An arginine on a loop of the target, a Tir chaperone family protein from Nitratidesulfovibrio, places a positive charge beside a largely nonpolar stretch of helix and strand. A 77-residue minibinder is modelled against this site. All structures and binding effects described here are computed, and none is an experimental finding.

Target: MSIMRTTAEAIASAAGWKPPVPVGQPGDATGGRYLFRLDGGLDMELLSPDGRMCILRGKVGDLPADENAANALLAECARRAVARARTRGAVLTLEDGALVLFRQLSPEEAASPDEAPRKAGEFLNDLAWWRGRVQAQSAGGDRSGNGGGAGGYDARFAGMSATWLSGR

Starting binder: RNFTEEEIELIAKLMEFYNFGPLIMLLLLPKEEKEKYLEKFLEIARKAEGGEDPEEVRREAKELYEEMLDEVEKALQ

Predicted starting complex, target first:
Amino acid sequence: MSIMRTTAEAIASAAGWKPPVPVGQPGDATGGRYLFRLDGGLDMELLSPDGRMCILRGKVGDLPADENAANALLAECARRAVARARTRGAVLTLEDGALVLFRQLSPEEAASPDEAPRKAGEFLNDLAWWRGRVQAQSAGGDRSGNGGGAGGYDARFAGMSATWLSGR
Amino acid sequence: RNFTEEEIELIAKLMEFYNFGPLIMLLLLPKEEKEKYLEKFLEIARKAEGGEDPEEVRREAKELYEEMLDEVEKALQ
Repeated sequence: MSIMRTTAEAIASAAGWKPPVPVGQPGDATGGRYLFRLDGGLDMELLSPDGRMCILRGKVGDLPADENAANALLAECARRAVARARTRGAVLTLEDGALVLFRQLSPEEAASPDEAPRKAGEFLNDLAWWRGRVQAQSAGGDRSGNGGGAGGYDARFAGMSATWLSGR
Repeated sequence: RNFTEEEIELIAKLMEFYNFGPLIMLLLLPKEEKEKYLEKFLEIARKAEGGEDPEEVRREAKELYEEMLDEVEKALQ
């Protein structure tokens, strides 16, 4: 049984959810993921790029279309990310105009029927917290379509574009 | 220094795979400091791509990340 399936089943069991069903391309080190859809649009993905550790991932929100508003949001998110960096395991990143939160589970955490659900709960709390802050600050902005999904783990988890970092 | 999309993607893979700090913190540093850290992370990321010992790569990247975090925290004061 793969670590990704073991972890997903432990999380679902602890939460009282139905057994998870994988999505995407199974059968390689980066293929496939589990998607947990929660109320309020709070979605969490589970992946295992190396087949040993797992990553929890969730979308926080889109950057506003207005460049000044987007820069202000990013600066505030950066300050908050620094304040949380030593006490929270979740990491905020930017992918194609969307703010995304992720958290790695070590092989030991991913394999543990106690630790994996606890870390998923912590991640969901952090995700909800970030979504609340970003949505409140972006109130009144349009919900533009995302720039299209990056094709896979590598592209989506790359975070920032070279243009964005170079321009700042 | 203009970093290519490929270079940034390689750095971000390193950061995500080893679960340390997001690149977004670099926004809090002056441009010259930001480029310094990007260059250093890129060097480590190339070592990882080239097959260097993963434990050594993790240790080296973590040390650099913690140095960057200390500097960003000072910049906020």

That arginine, R86, forms salt bridges with D70 and E73 in the binder's helix 4. The binder's helix 2 lies along the target helix spanning L74 to V82, while binder residues E16, F17 and N19 meet the strand carrying F102 and Q104. Each trial makes one substitution in the parent, the best binder so far.

In trial 1, the K34L variant is predicted to associate less readily than the parent. The binder's K34, in helix 3, has no lasting contact with the target, and with leucine there the complex cannot be modelled reliably. The contacts do not explain the loss.

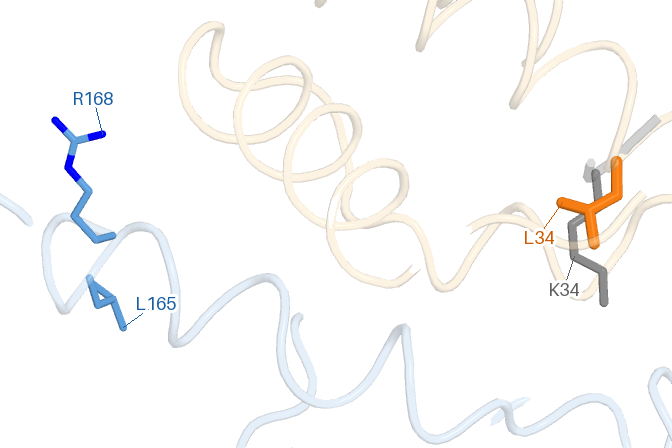
K34L near target L165 and R168, with the old side chain in gray, the new one in orange and target residues in blue. These views use one predicted model apiece and draw its polar contacts as dashes; a bond that most other predictions lack is treated as absent in the text.

If L23V is made, in trial 2, binding is likely to be much poorer. The binder's L23, in helix 2, only grazes target A158, yet the variant has no dependable placement. Valine is shorter and less suited to helices, so the cost may lie in the binder's own fold.

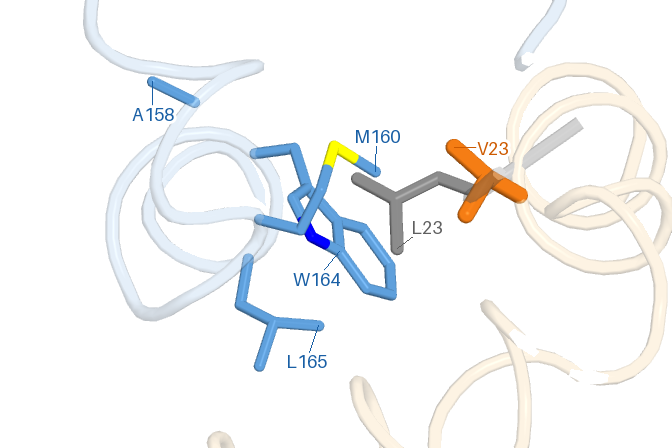
L23V with target A158, M160, W164 and L165.

Once E16M is introduced, in trial 3, the predicted interaction stays about the same. In helix 1, glutamate lies against target F102 and F157, whereas methionine meets I55, F102, W164 and L165. The binder repositions, bringing its F3 and I8 to target R156 and its A12 to W164. These new contacts yield no net gain, and the parent stays.

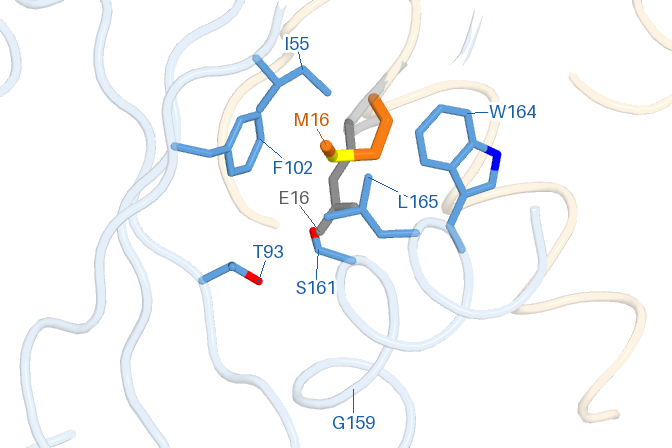
E16M with target I55, T93, F102, S161, W164 and L165.

When I24D is applied, in trial 4, contact with the target should weaken sharply. The binder's I24, in helix 2, rests against target C77 and A78, and the aspartate variant finds no convincing arrangement. Burying a carboxylate against this nonpolar surface probably costs too much.

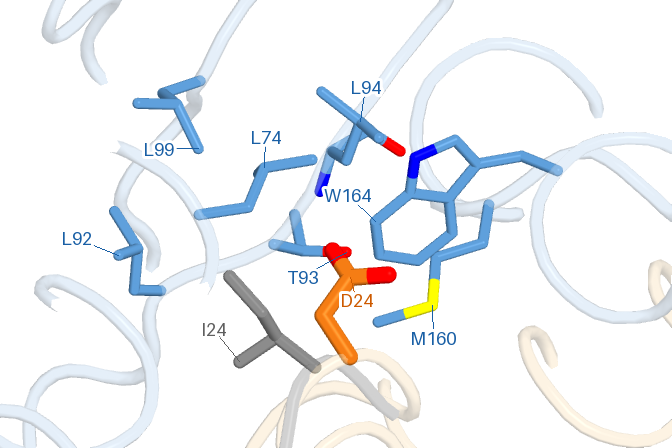
I24D laid onto the parent's pose, with target L74, L92, T93, L94 and L99.

In trial 5, the I24L variant is predicted to associate far more readily than the parent. The binder resettles, and the side chain moves from target C77 and A78 to the strand residues L92 and T93. Leucine is as large as isoleucine but branches farther from the backbone, which may fit the space between helix and strand better. I24L becomes the parent.

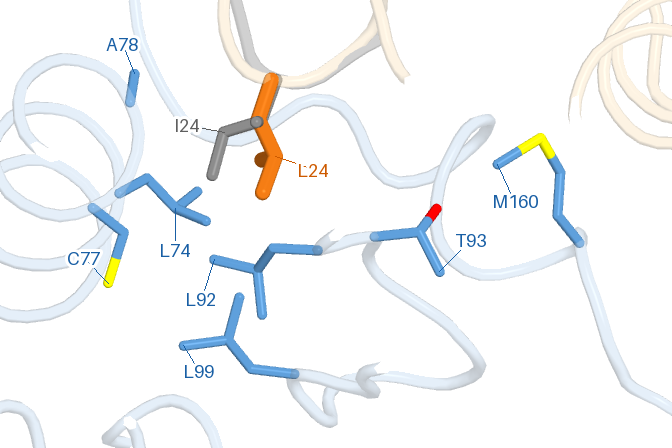
I24L with target L74, C77, A78, L92 and T93.

If F3P is made, in trial 6, binding is likely to be far poorer. The binder's F3, in the N-terminal loop, has no regular partner on the target. Proline reaches target W164, but the binder sits differently, and the added contact evidently does not compensate.

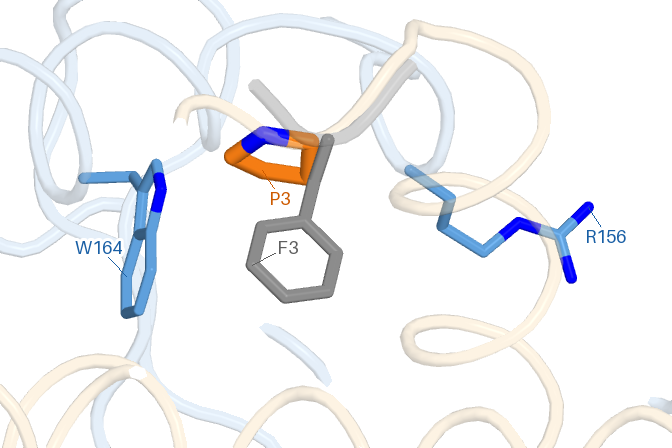
F3P with target R156 and W164.

Once F20P is introduced, in trial 7, the modelled interaction weakens greatly. The binder's loop residue F20 brushes target V91 and F102, and proline presses against both. The binder moves, however, and its N19 loses its hydrogen bonds to the backbone of target G89 and Q104, along with its packing against Q104. A new backbone hydrogen bond from binder Y18 to Q104 seems a poor replacement.

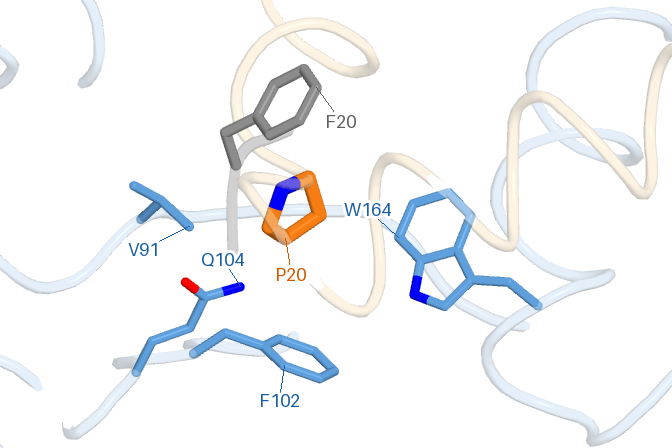
F20P, with the old binder laid onto the new pose, beside target V91, F102, Q104 and W164.

When L24A is applied, in trial 8, contact with the target should weaken markedly. The parent's leucine reaches target L92 and T93, while the alanine variant cannot be placed with confidence. A methyl group is probably too small to fill this space.

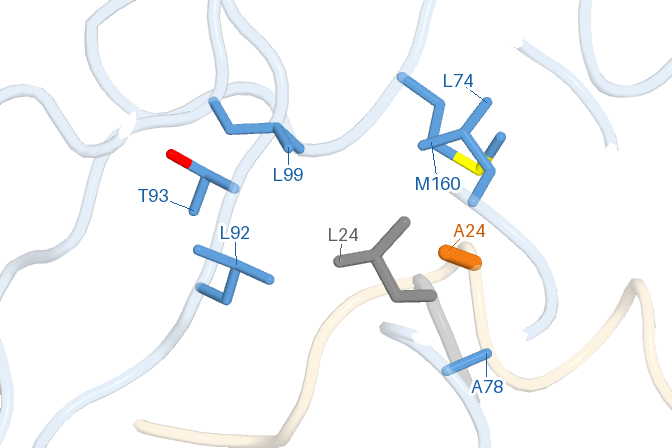
L24A with target L74, A78, L92 and T93.

In trial 9, the M25L variant is predicted to associate much less readily than the parent. Both side chains, projecting from helix 2, lie against target A81 and V82, so the contacts do not account for the drop. Unbranched methionine may follow this surface more closely.

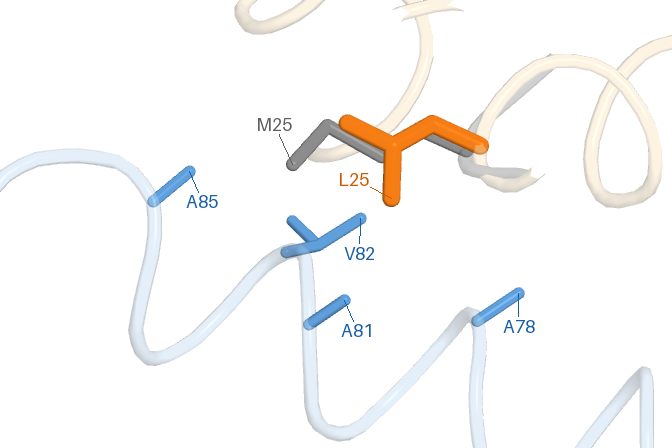
M25L with target A78, A81, V82 and A85.

If L29M is made, in trial 10, binding is likely to be much poorer. Neither side chain at this loop position holds on to the target. Elsewhere, binder M25 loses target A81 and binder L76 loses target R79, though binder L69 gains target V82. The effect appears indirect.

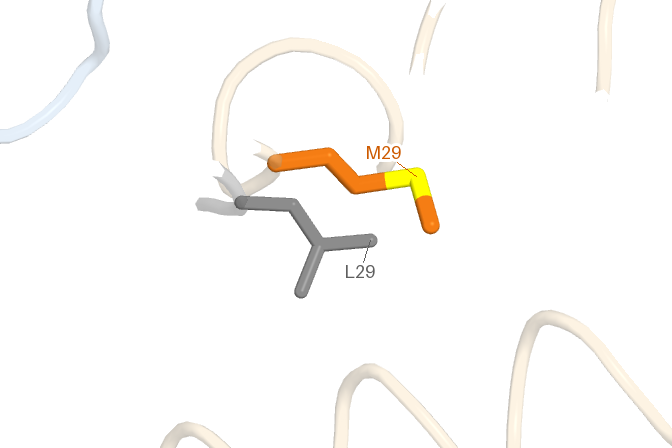
L29M, with no target residue close enough to be drawn.

Once L29Q is introduced, in trial 11, the computed interaction weakens severely. The complex has no trustworthy arrangement, although leucine offers no steady target contact to lose. With both methionine and glutamine faring badly, L29 may be supporting the binder's own shape just after helix 2.

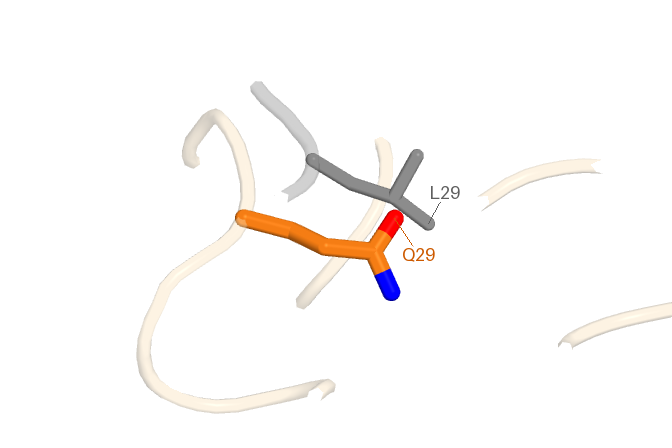
L29Q, with no target residue near enough to appear.

When L27F is applied, in trial 12, contact with the target should weaken greatly. Leucine and phenylalanine at this helix 2 position both meet target L74, but the variant docks differently. The rigid ring may be too bulky for the parent's arrangement.

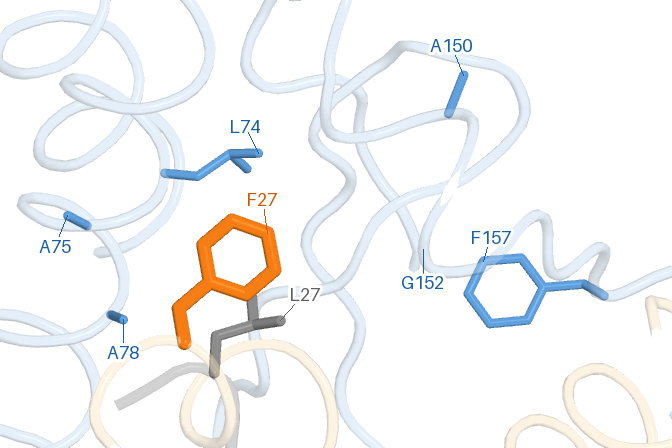
L27F with target L74, A75, A78 and F157.

In trial 13, the F20W variant is predicted to associate far less readily than the parent. Tryptophan keeps the light touch on target V91 but not on F102. As the binder shifts, its P22 gains target V91, its N19 loses the hydrogen bond to target G89, and its L76 leaves target R79. Both replacements of F20 disturb N19, suggesting that phenylalanine helps set this loop.

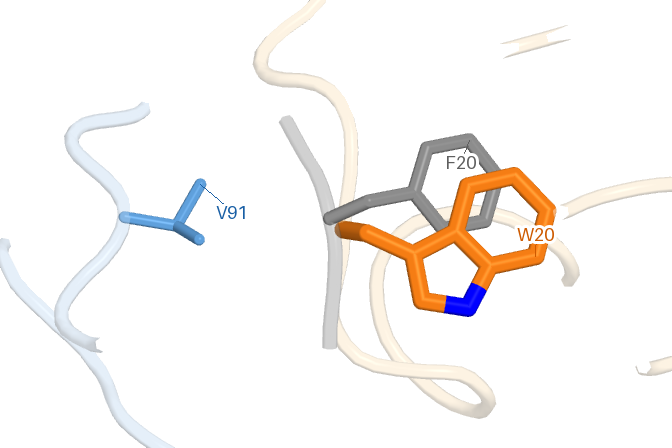
F20W with target V91.

If L24E is made, in trial 14, binding is likely to be far poorer. Leucine's contacts with target L92 and T93 give way to a complex that cannot be modelled reliably. Glutamate is longer than aspartate, but presumably pays a similar price for burying its charge.

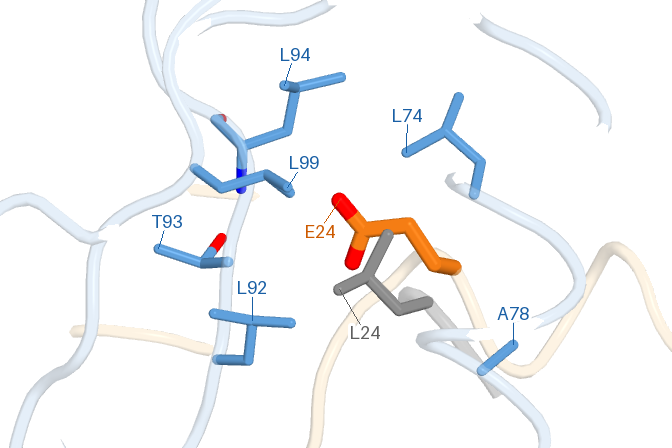
L24E with target L74, A78, L92, T93 and L94.

Once L76D is introduced, in trial 15, the predicted interaction weakens sharply. The binder's L76, at the end of helix 4, lies against target R79 and V82. Aspartate only skims R79 and loses V82, and the binder moves. No salt bridge appears, so nonpolar packing seems more useful here than an opposite charge.

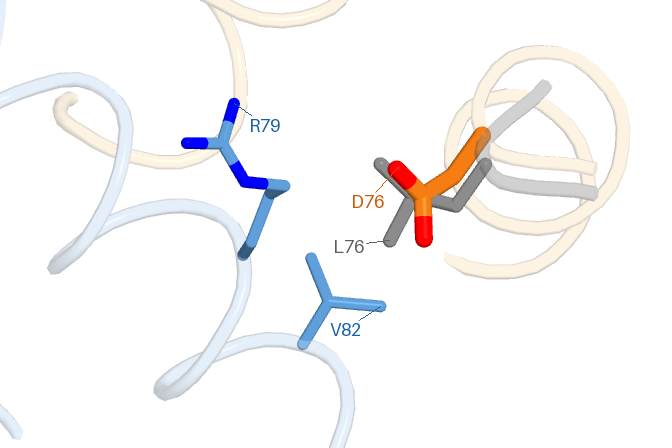
L76D with target R79 and V82.

When E16M is applied, in trial 16, now to the parent carrying I24L, contact with the target should strengthen. In this parent, glutamate lies against target I55 and F102 and close to the like charge of target E95. Methionine contacts I55 and F157, offering a nonpolar side chain and presumably relieving the repulsion. That repulsion is not seen in the starting binder, which may explain why the substitution is neutral in trial 3. I24L+E16M becomes the parent.

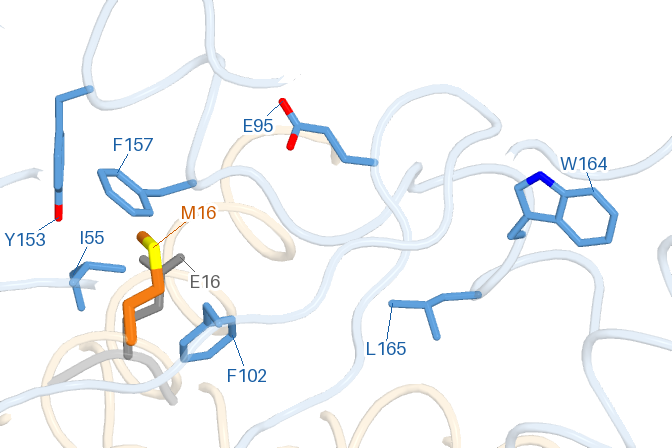
E16M with target I55, E95, F102, Y153 and F157.

In trial 17, the M15E variant is predicted to associate more readily than the parent. Methionine and glutamate at this helix 1 position both just graze target T93 and F102. The change appears at binder L24, which gains target C77 and A78, so the benefit may come from better seating of helix 2. M15E is carried forward.

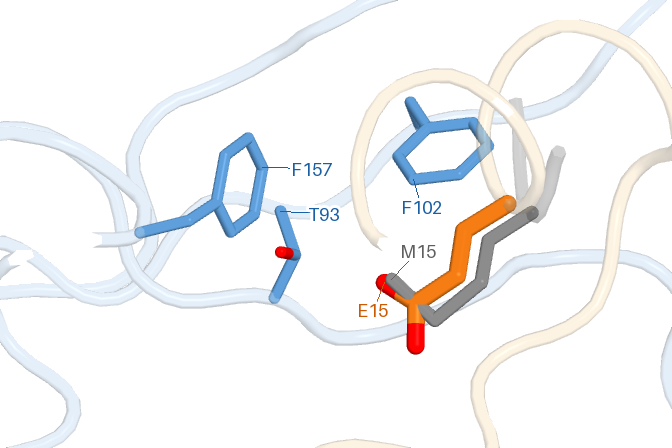
M15E with target T93, F102 and F157.

If E9N is made, in trial 18, binding is likely to be comparable. The binder's E9, in helix 1, has no persistent target contact, while asparagine hydrogen-bonds to the backbone of target S161. That bond may do little more than replace bonds to water, and the parent stays.

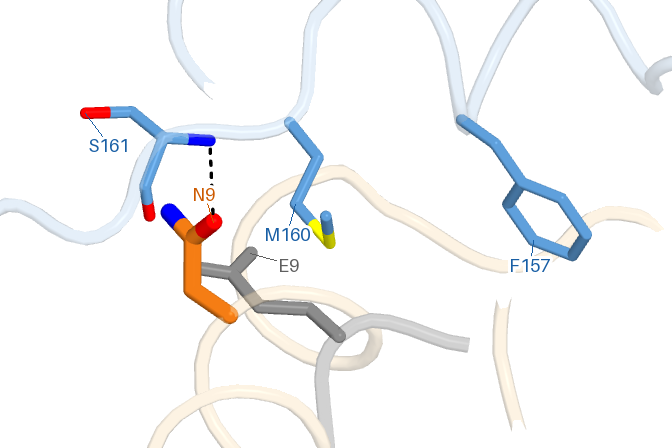
E9N with target F157, M160 and S161.

The best design is I24L+E16M+M15E, with a confidently modelled interface and far better predicted binding than the start.

Final binder: RNFTEEEIELIAKLEMFYNFGPLLMLLLLPKEEKEKYLEKFLEIARKAEGGEDPEEVRREAKELYEEMLDEVEKALQ

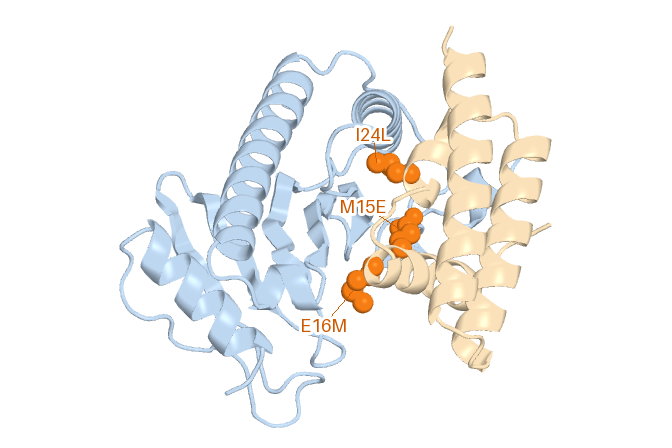
The whole final complex, with the target in pale blue, the binder in pale orange and the side chains that differ from the start as orange spheres.

For this target, the predictions favor well-fitted nonpolar side chains along its helix. Binder position 24 does best with leucine, which finally bridges target C77, A78 and L92. Binder M25 covers target A81 and V82, and binder L28, L69, V72 and L76 extend the packing from target A78 to R86. Methionine suits binder position 16 once L24 is present, ending against target P49, I55 and F102, and glutamate is preferred at position 15.

The favored polar contacts are hydrogen bonds from binder F17 to target Q104 and from binder N19 to the backbone of G89 and Q104. Binder E66, D70 and E73 form salt bridges with target R86, although no trial tests them.

The predictions disfavor acidic residues at binder positions 24 and 76, alanine at 24, leucine at 25 and phenylalanine at 27. They also favor keeping binder F3, F20, L23, L29 and K34, where every replacement tried is costly even though these residues touch the target little or not at all.